Substitutions in a minibinder designed against sporulation protein YqfC

The starting design was an 87-residue helical minibinder modelled against YqfC, a sporulation protein from Bacillota. Every structure here was predicted, and every change in binding was judged by computation rather than by experiment.

Target sequence: MRRKFRMELSEILELPMDISLDLPRVVIVGDLGVLISNHRGLMQYSPDRIVVGVGAGQITISGDNLEIEEVGKEQMAVRGIIKFVEMNTA

Starting binder sequence: PPVSVREQRAFLEELREELSEEDARRVLRLMLAHGEVKGNDDAIEALYDRAAELISNPDLREALRTFMAALSTDEEVYEAVEEALEQ

Folding the sequences together gives this model.
């Protein structure tokens, strides 16, 4: 049985639900870049496209002059000219 | 395919000696990203190519390939690169 079928946005924001529900967290920080938390690894890397695996899908970051600014087991930060951030989950 | 602690330290030190601090950090970030690749040989090669562009010394570039290969299977190498990036 799934833990929950529907959740209020306020519940998600108050708890670290991304770990419990195997959900990624994507934070776009102005002109600094994109932070992805709870990732399942790097799937594609190029100066115009970075693809990151998540739970049951992937996140695609498209842009120009993309660089990985931070990387670790649980989070990844991408810097550059960000054009699109696409979440293709489940 | 282990890389000795001495070899790790020598590589990291030479990287910092030959490259600017900024470029050395870029190479270290690309190395960590390689350690996070899941099942995609094209991503692995792209990461190596990007890091190798910052390195003019052919011996250092060959060492880079060896170290990047070790990162996917050796947690101590991954942690050493991670620590070096934080310094």
């Amino acid at each position: 049985m799934r833990r929950k079928f529907r959740m209020e946005l306020s519940e998600i924001l108050e708890l670290p639900m991304d770990i419990s529900l195997d959900l990624p967290r994507v934070v776009i920080v102005g002109d600094l870049g994109v932070l992805i938390s709870n990732h399942r690894g790097l799937m594609q890397y190029s100066p115009d496209r970075i693809v990151v695996g998540v739970g049951a899908g992937q996140i695609t970051i498209s842009g120009d002059n993309l660089e990985i600014e931070e990387v670790g087991k649980e989070q990844m930060a991408v810097r550059g000219i960000i054009k699109f951030v696409e979440m293709n989950t489940a | 395919p282990p890389v000795s602690v001495r070899e790790q330290r020598a590589f990291l030190e030479e990287l910092r000696e030959e490259l600017s601090e900024e470029d050395a950090r870029r190479v270290l970030r690309l190395m960590l990203a390689h350690g996070e690749v899941k099942g995609n040989d094209d991503a692995i090669e792209a990461l190596y190519d990007r890091a190798a562009e910052l390195i003019s010394n052919p011996d250092l570039r060959e060492a880079l390939r060896t170290f990047m290969a070790a990162l996917s299977t050796d947690e101590e190498v991954y942690e050493a690169v991670e620590e070096a990036l934080e310094q």

The binder lay across two stretches of the target, H39 to Y45 and E67 to K73, both mostly strand. Binder E36, at the end of helix 2, and K38, in the following loop, made backbone-to-backbone hydrogen bonds with target L42. Further along that loop, N40 hydrogen bonded to the backbone of target M43. Binder L30, A46, L47 and R50 surrounded target Y45, and R50 also formed a salt bridge with target E67. From helix 2, R29 reached target I68 and E69, and L32 rested on target V71. From helix 5, E75 and Y78 met target K73.

Each mutant was built on, and compared with, the working design, meaning the best one found up to that point.

1. Y78->T replaced the helix 5 tyrosine that lay against target K73. The substitution was predicted to be damaging, and Y78 was kept. The mutant could not be placed on the target with confidence, so its contacts were unknown. A tyrosine ring offers a broad surface for the hydrocarbon part of a lysine, and the much shorter threonine probably could not supply that.

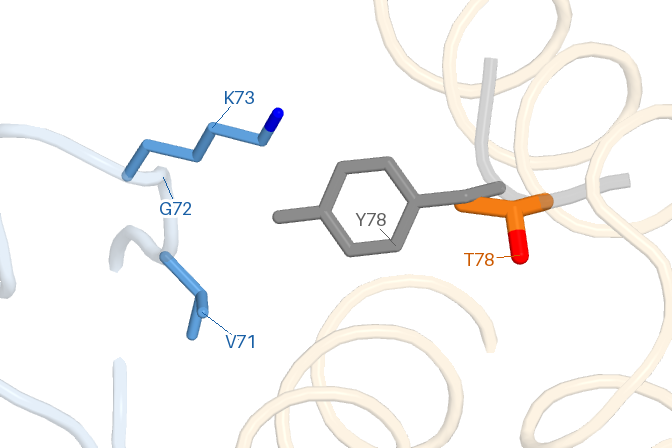
Y78->T near target V71, G72 and K73, with the old side chain in gray, the new one in orange and target residues in blue. In every panel, a dashed line is a polar contact in that particular model; the description keeps to bonds found in a majority of the models.

2. K38->I and E79->D were made together. In the loop, K38 touched target G41 and paired its backbone with target L42, while E79 in helix 5 had no consistent target contact. The modelled interaction got stronger, and both substitutions entered the working design. I38 kept the old contacts and added target M43, whereas D79 stayed clear of the target. Isoleucine is β-branched and suits an extended backbone, which made it the more plausible contributor, but neither substitution was tested alone.

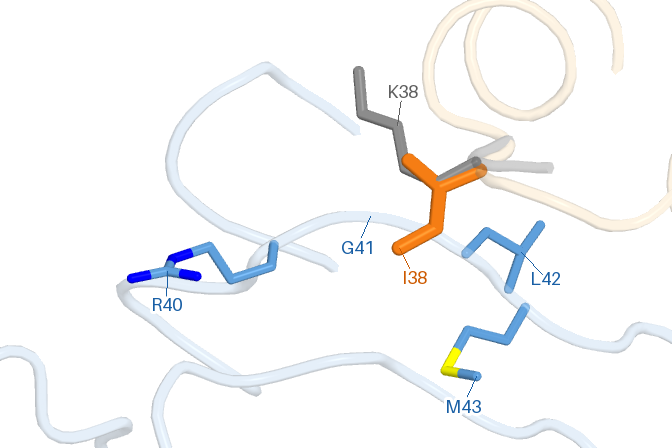
K38->I beside target R40, G41, L42 and M43.

3. R29->V changed a helix 2 arginine that, in the working design, lay on target E69 and hydrogen bonded to its backbone. This was predicted to be highly advantageous, and V29 was carried forward. The valine packed against target I68, while binder R25, one helical turn away, took up the backbone hydrogen bond to E69 and added a salt bridge with it. The likely benefit was a division of labor, with a compact hydrophobic side chain on the target's isoleucine and a neighboring arginine handling the polar groups.

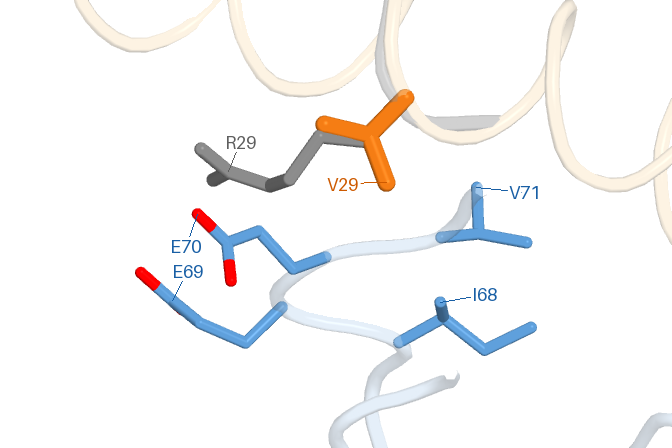
R29->V alongside target I68, E69, E70 and V71.

4. A33->L enlarged a helix 2 alanine that only grazed target L42, I68 and V71. The modelled interaction became much weaker, so the alanine stayed. No reliable bound arrangement emerged for the mutant. Three hydrophobic neighbors can look like a pocket waiting to be filled, but there was probably room for little more than a methyl group, and leucine may have held the helix away from the target.

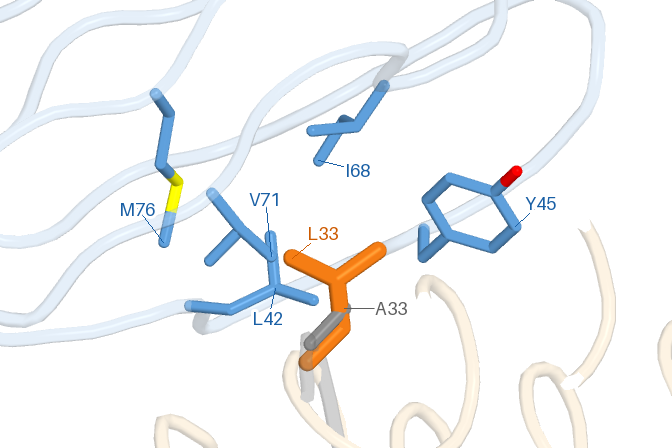
A33->L among target L42, Y45, I68, V71 and M76.

5. L47->F put an aromatic ring in place of the helix 3 leucine that contacted target L42 and Y45. The prediction was strongly deleterious, and L47 was retained. F47 kept both contacts and also reached target I68. Around it, however, binder V37 lost its contact with target L42, and binder R50 went from packing on target Y45 to hydrogen bonding with it. The larger, rigid ring seemed to gain its extra reach by disturbing neighbors that already fitted.

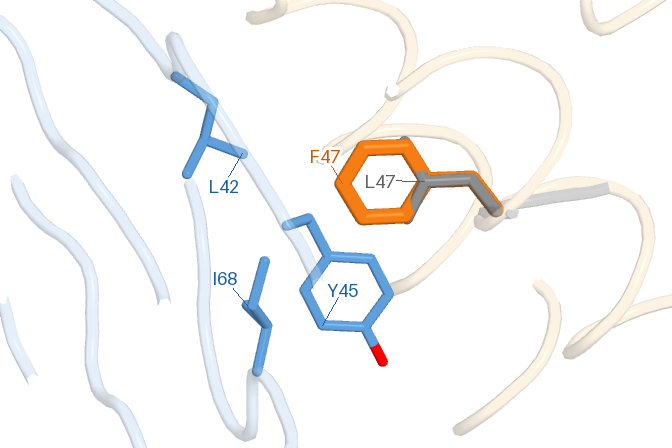
L47->F with target L42, Y45 and I68, shown with the old binder laid onto the new pose.

6. Y78->F removed only the hydroxyl from the tyrosine lying against target K73. Predicted binding weakened, and the working design kept its tyrosine. F78 still lay against K73, so the contacts did not explain the loss. Since threonine had also done worse, the position may have needed both the ring and a polar group at its far end.

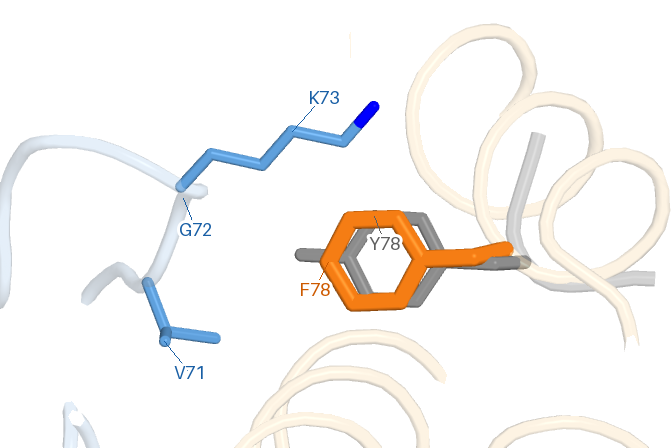
Y78->F next to target V71, G72 and K73.

7. I38->Y was combined with A46->L. Loop residue I38 touched target G41 and M43 and paired with the backbone of target L42, while A46 in helix 3 only brushed target Y45. Together they were predicted to be deleterious, and neither was adopted. L46 made fuller contact with Y45, but Y38 kept only the backbone pairing. Binder R25 also lost its hydrogen bond and salt bridge to target E69, and binder L47 came off target L42. The added bulk may have shifted the binder, though the blame could not be assigned to either substitution.

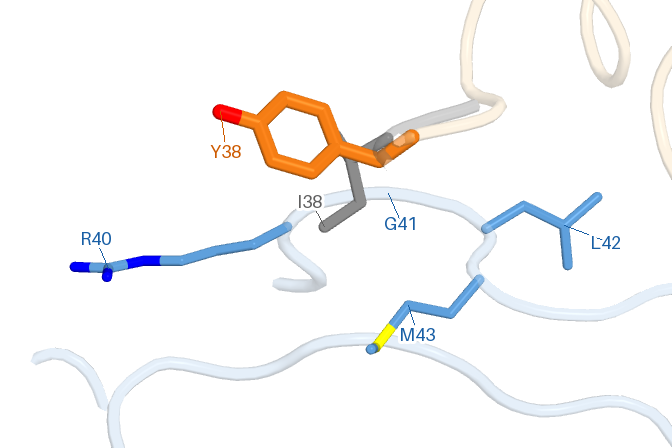
I38->Y beside target R40, G41, L42 and M43.

8. E36->I exchanged the glutamate at the end of helix 2, which touched target H39 and V71 and made a backbone hydrogen bond with target L42. The substitution was predicted to be tolerated, but with no gain E36 remained. I36 preserved the backbone bond and the V71 contact while giving up H39. This suggested that the negative charge was dispensable, and that the main chain and the nonpolar part of the side chain did the useful work.

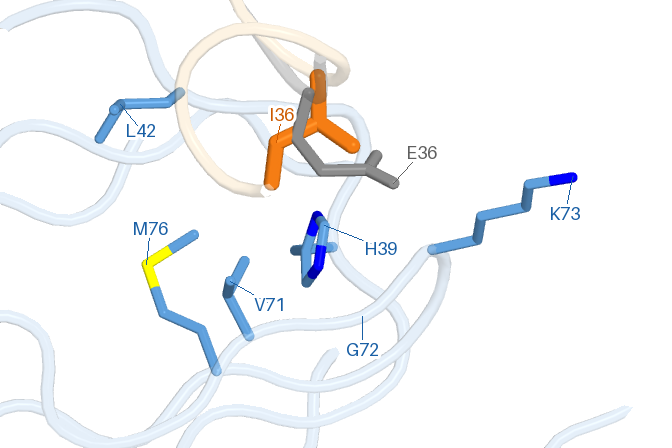
E36->I with target H39, L42, V71, G72, K73 and M76.

9. L32->F enlarged the helix 2 leucine resting on target V71. The modelled interaction got weaker, and the mutant was set aside. F32 touched both V71 and target G72, but the salt bridge between binder E75 and target K73 disappeared. The ring may have crowded the target's G72–K73 loop enough to upset its contact with helix 5.

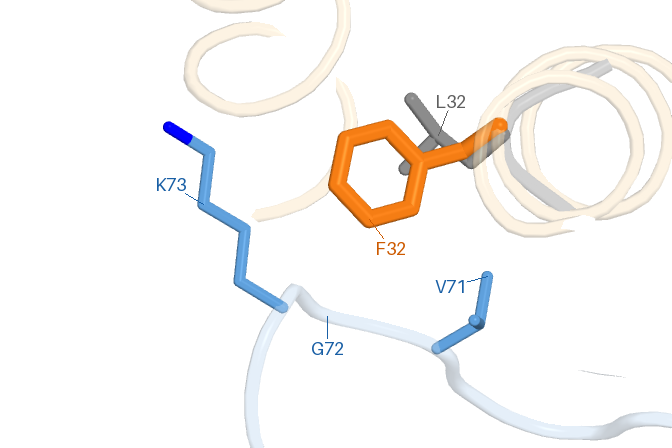
L32->F against target V71, G72 and K73.

10. L32->A cut the same leucine on target V71 down to a methyl group. This was predicted to be damaging, so L32 stayed. A32 scarcely reached V71, and a salt bridge that binder R26 made with target E67 in the working design was lost. Alanine presumably left the valine poorly covered. With both a larger and a smaller residue faring worse, the position appeared to select for size as well as hydrophobicity.

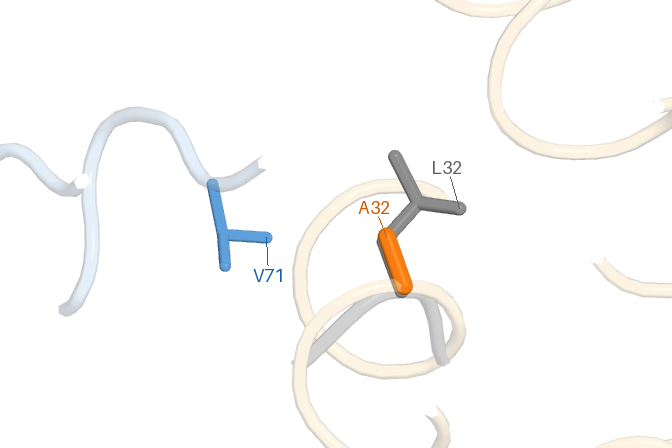
L32->A opposite target V71.

11. E36->D shortened by one methylene the glutamate that touched target H39 and V71 and paired with the backbone of target L42. The modelled interaction weakened, and E36 was kept. D36 nevertheless held on to V71 and the backbone pairing, touched target G41, and formed new hydrogen bonds to H39 and the L42 backbone. The contacts alone did not account for the result. Because isoleucine had been tolerated, one possibility was that aspartate drew its charge too close to a partly hydrophobic surface, where losing water cost more than the new bonds repaid.

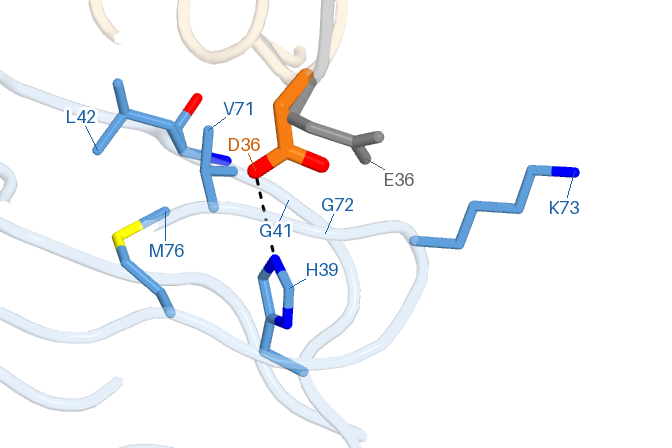
D36, from E36->D, near target H39, G41, L42, V71 and K73.

12. R26->M removed the charge from a helix 2 arginine that formed a salt bridge with target E67. The predicted effect was neutral, and the working design was unchanged. M26 lay against E67 instead, and binder R25 lost its salt bridge with target E69. These ion pairs apparently contributed little, as is common where water competes for the charges, or else the methionine's packing made up for them.

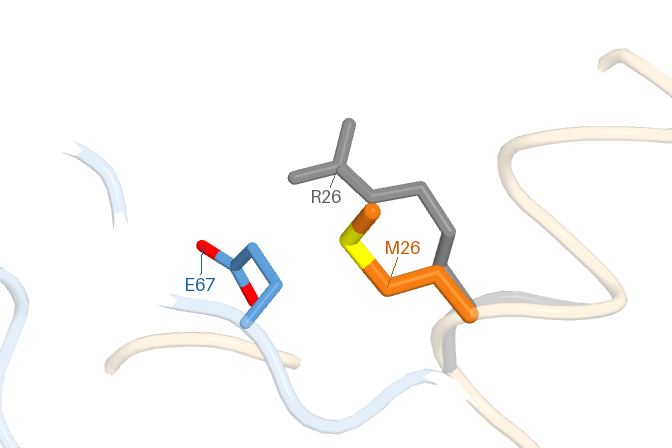
R26->M beside target E67.

13. V29->A trimmed the helix 2 valine that sat on target I68. Predicted binding fell sharply, and V29 was retained. A29 made only glancing contact with target I68, E69 and V71. Binder A33 now packed against I68, and binder R25 lost both its hydrogen bond and its salt bridge to E69. Valine's earlier advantage therefore seemed to go beyond removing the arginine, with its branched side chain probably filling the space at I68 and setting the position of the helix.

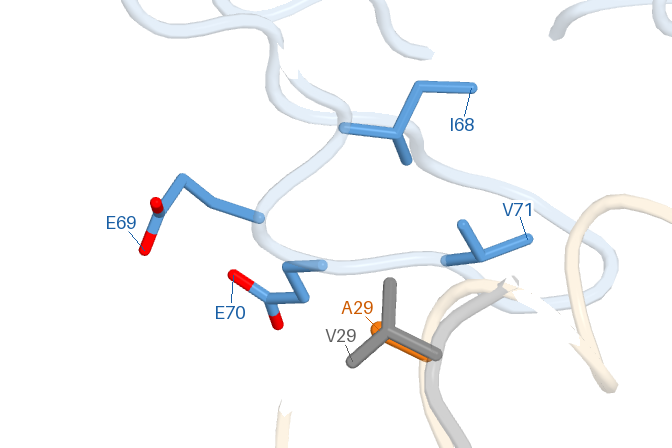
V29->A alongside target I68, E69, E70 and V71.

14. I38->V took one carbon from the loop isoleucine that contacted target G41 and M43 and paired with the backbone of target L42. The modelled interaction was about as strong as before, and I38 stayed. V38 kept G41 and the backbone bond but no longer reached M43. Binder L47 also lost contact with target L42, and binder R50 stopped packing on target Y45. The M43 contact thus looked optional, and what valine shared with isoleucine, a β-branched shape suited to strand pairing, may have mattered more.

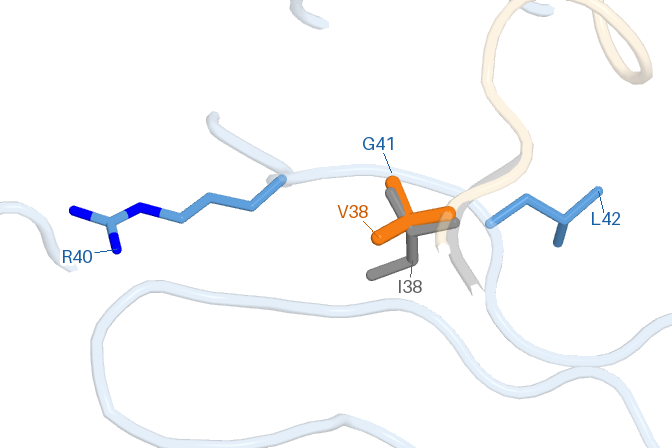
I38->V with target R40, G41 and L42, shown with the old binder laid onto the new pose.

15. L32->W placed the largest side chain where leucine covered target V71. It was predicted to be severely damaging and was not adopted. Like phenylalanine, W32 touched V71 and target G72, but now both binder E75 and Y78 lost hold of target K73. The larger ring brought the larger penalty, consistent with bulk here prying helix 5 away from the target loop.

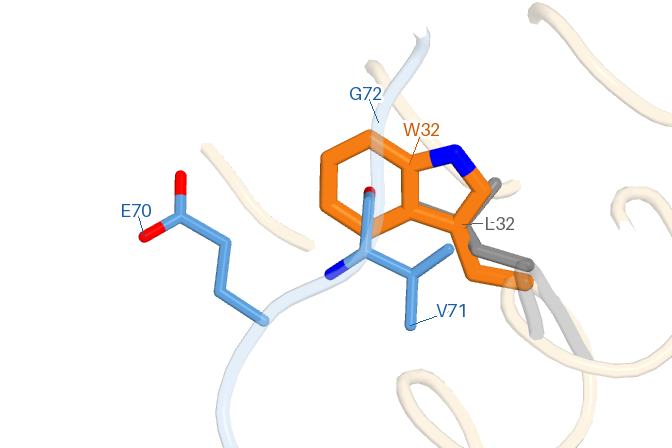
L32->W against target E70, V71 and G72.

16. F67->H changed a phenylalanine in the binder's helix 4 that had no regular contact with the target. The substitution was predicted to be beneficial and joined the working design. H67 also stayed out of contact, and the only new interaction was between binder E36 and target G72. That offered little explanation, although the smaller, more polar ring may have subtly altered how the binder's helices settled together.

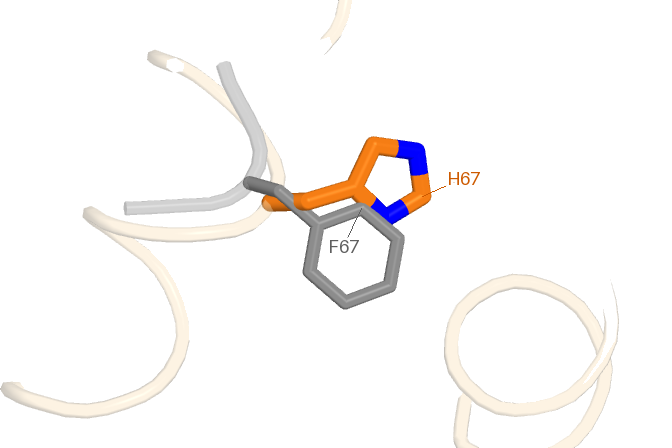
F67->H in the binder, with no target residue close enough to be drawn.

17. E82->Q neutralized a helix 5 glutamate that lightly brushed target G72 and K73. The change was predicted to be neutral, so E82 was kept. Q82 made similarly faint contact with target V71 and G72, and binder Y78 gained a hydrogen bond to the backbone of target K73. A charge at the rim of the interface seemed to matter little, and the added bond brought no clear net benefit.

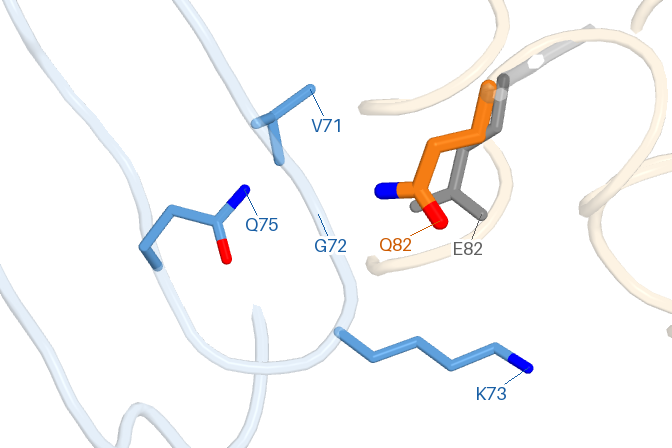
E82->Q near target V71, G72, K73 and Q75.

The best design overall was mutant 16, which carried R29->V, K38->I, F67->H and E79->D. Its interface was modelled with confidence, and its predicted interaction was far stronger than that of the starting design.

Final binder sequence: PPVSVREQRAFLEELREELSEEDARRVLVLMLAHGEVIGNDDAIEALYDRAAELISNPDLREALRTHMAALSTDEEVYDAVEEALEQ

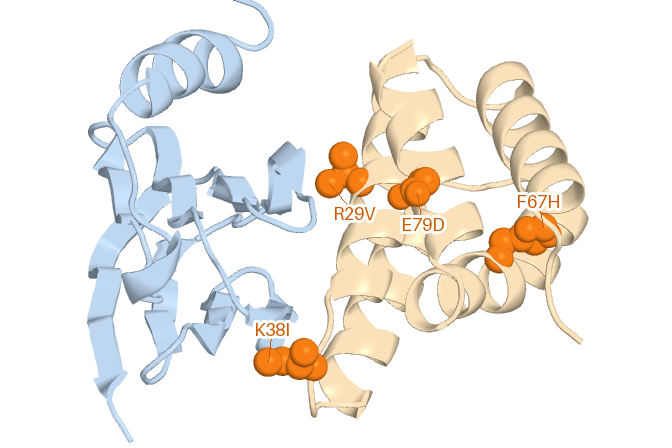
The whole final complex, with the target in pale blue, the binder in pale orange and the side chains that differ from the start as orange spheres.

For this target, the predictions favored closely fitted hydrophobic side chains over L42, Y45, I68 and V71. On the binder, that meant valine at 29 against target I68, alanine at 33 where space appeared tight, leucine at 32 on target V71, and leucine at 47 on target L42 and Y45. Backbone pairing from binder positions 36 and 38 to target L42 persisted in the best design, with glutamate or isoleucine acceptable at 36 and isoleucine or valine at 38. Tyrosine was preferred at binder position 78, against target K73. Binder arginines complemented target E67 and E69, although the charge at 26 was replaceable, as was the one at 82. Histidine was favored over phenylalanine at binder position 67, away from the interface, for unclear reasons.

The predictions disfavored aromatic rings at binder positions 32 and 47, leucine at 33, alanine at 29 or 32, aspartate at 36, threonine or phenylalanine at 78, and the combination of Y38 with L46. Several of those mutants gained contacts and still fared worse, so the side chains to favor were those that fitted their own patch of the target without displacing their neighbors.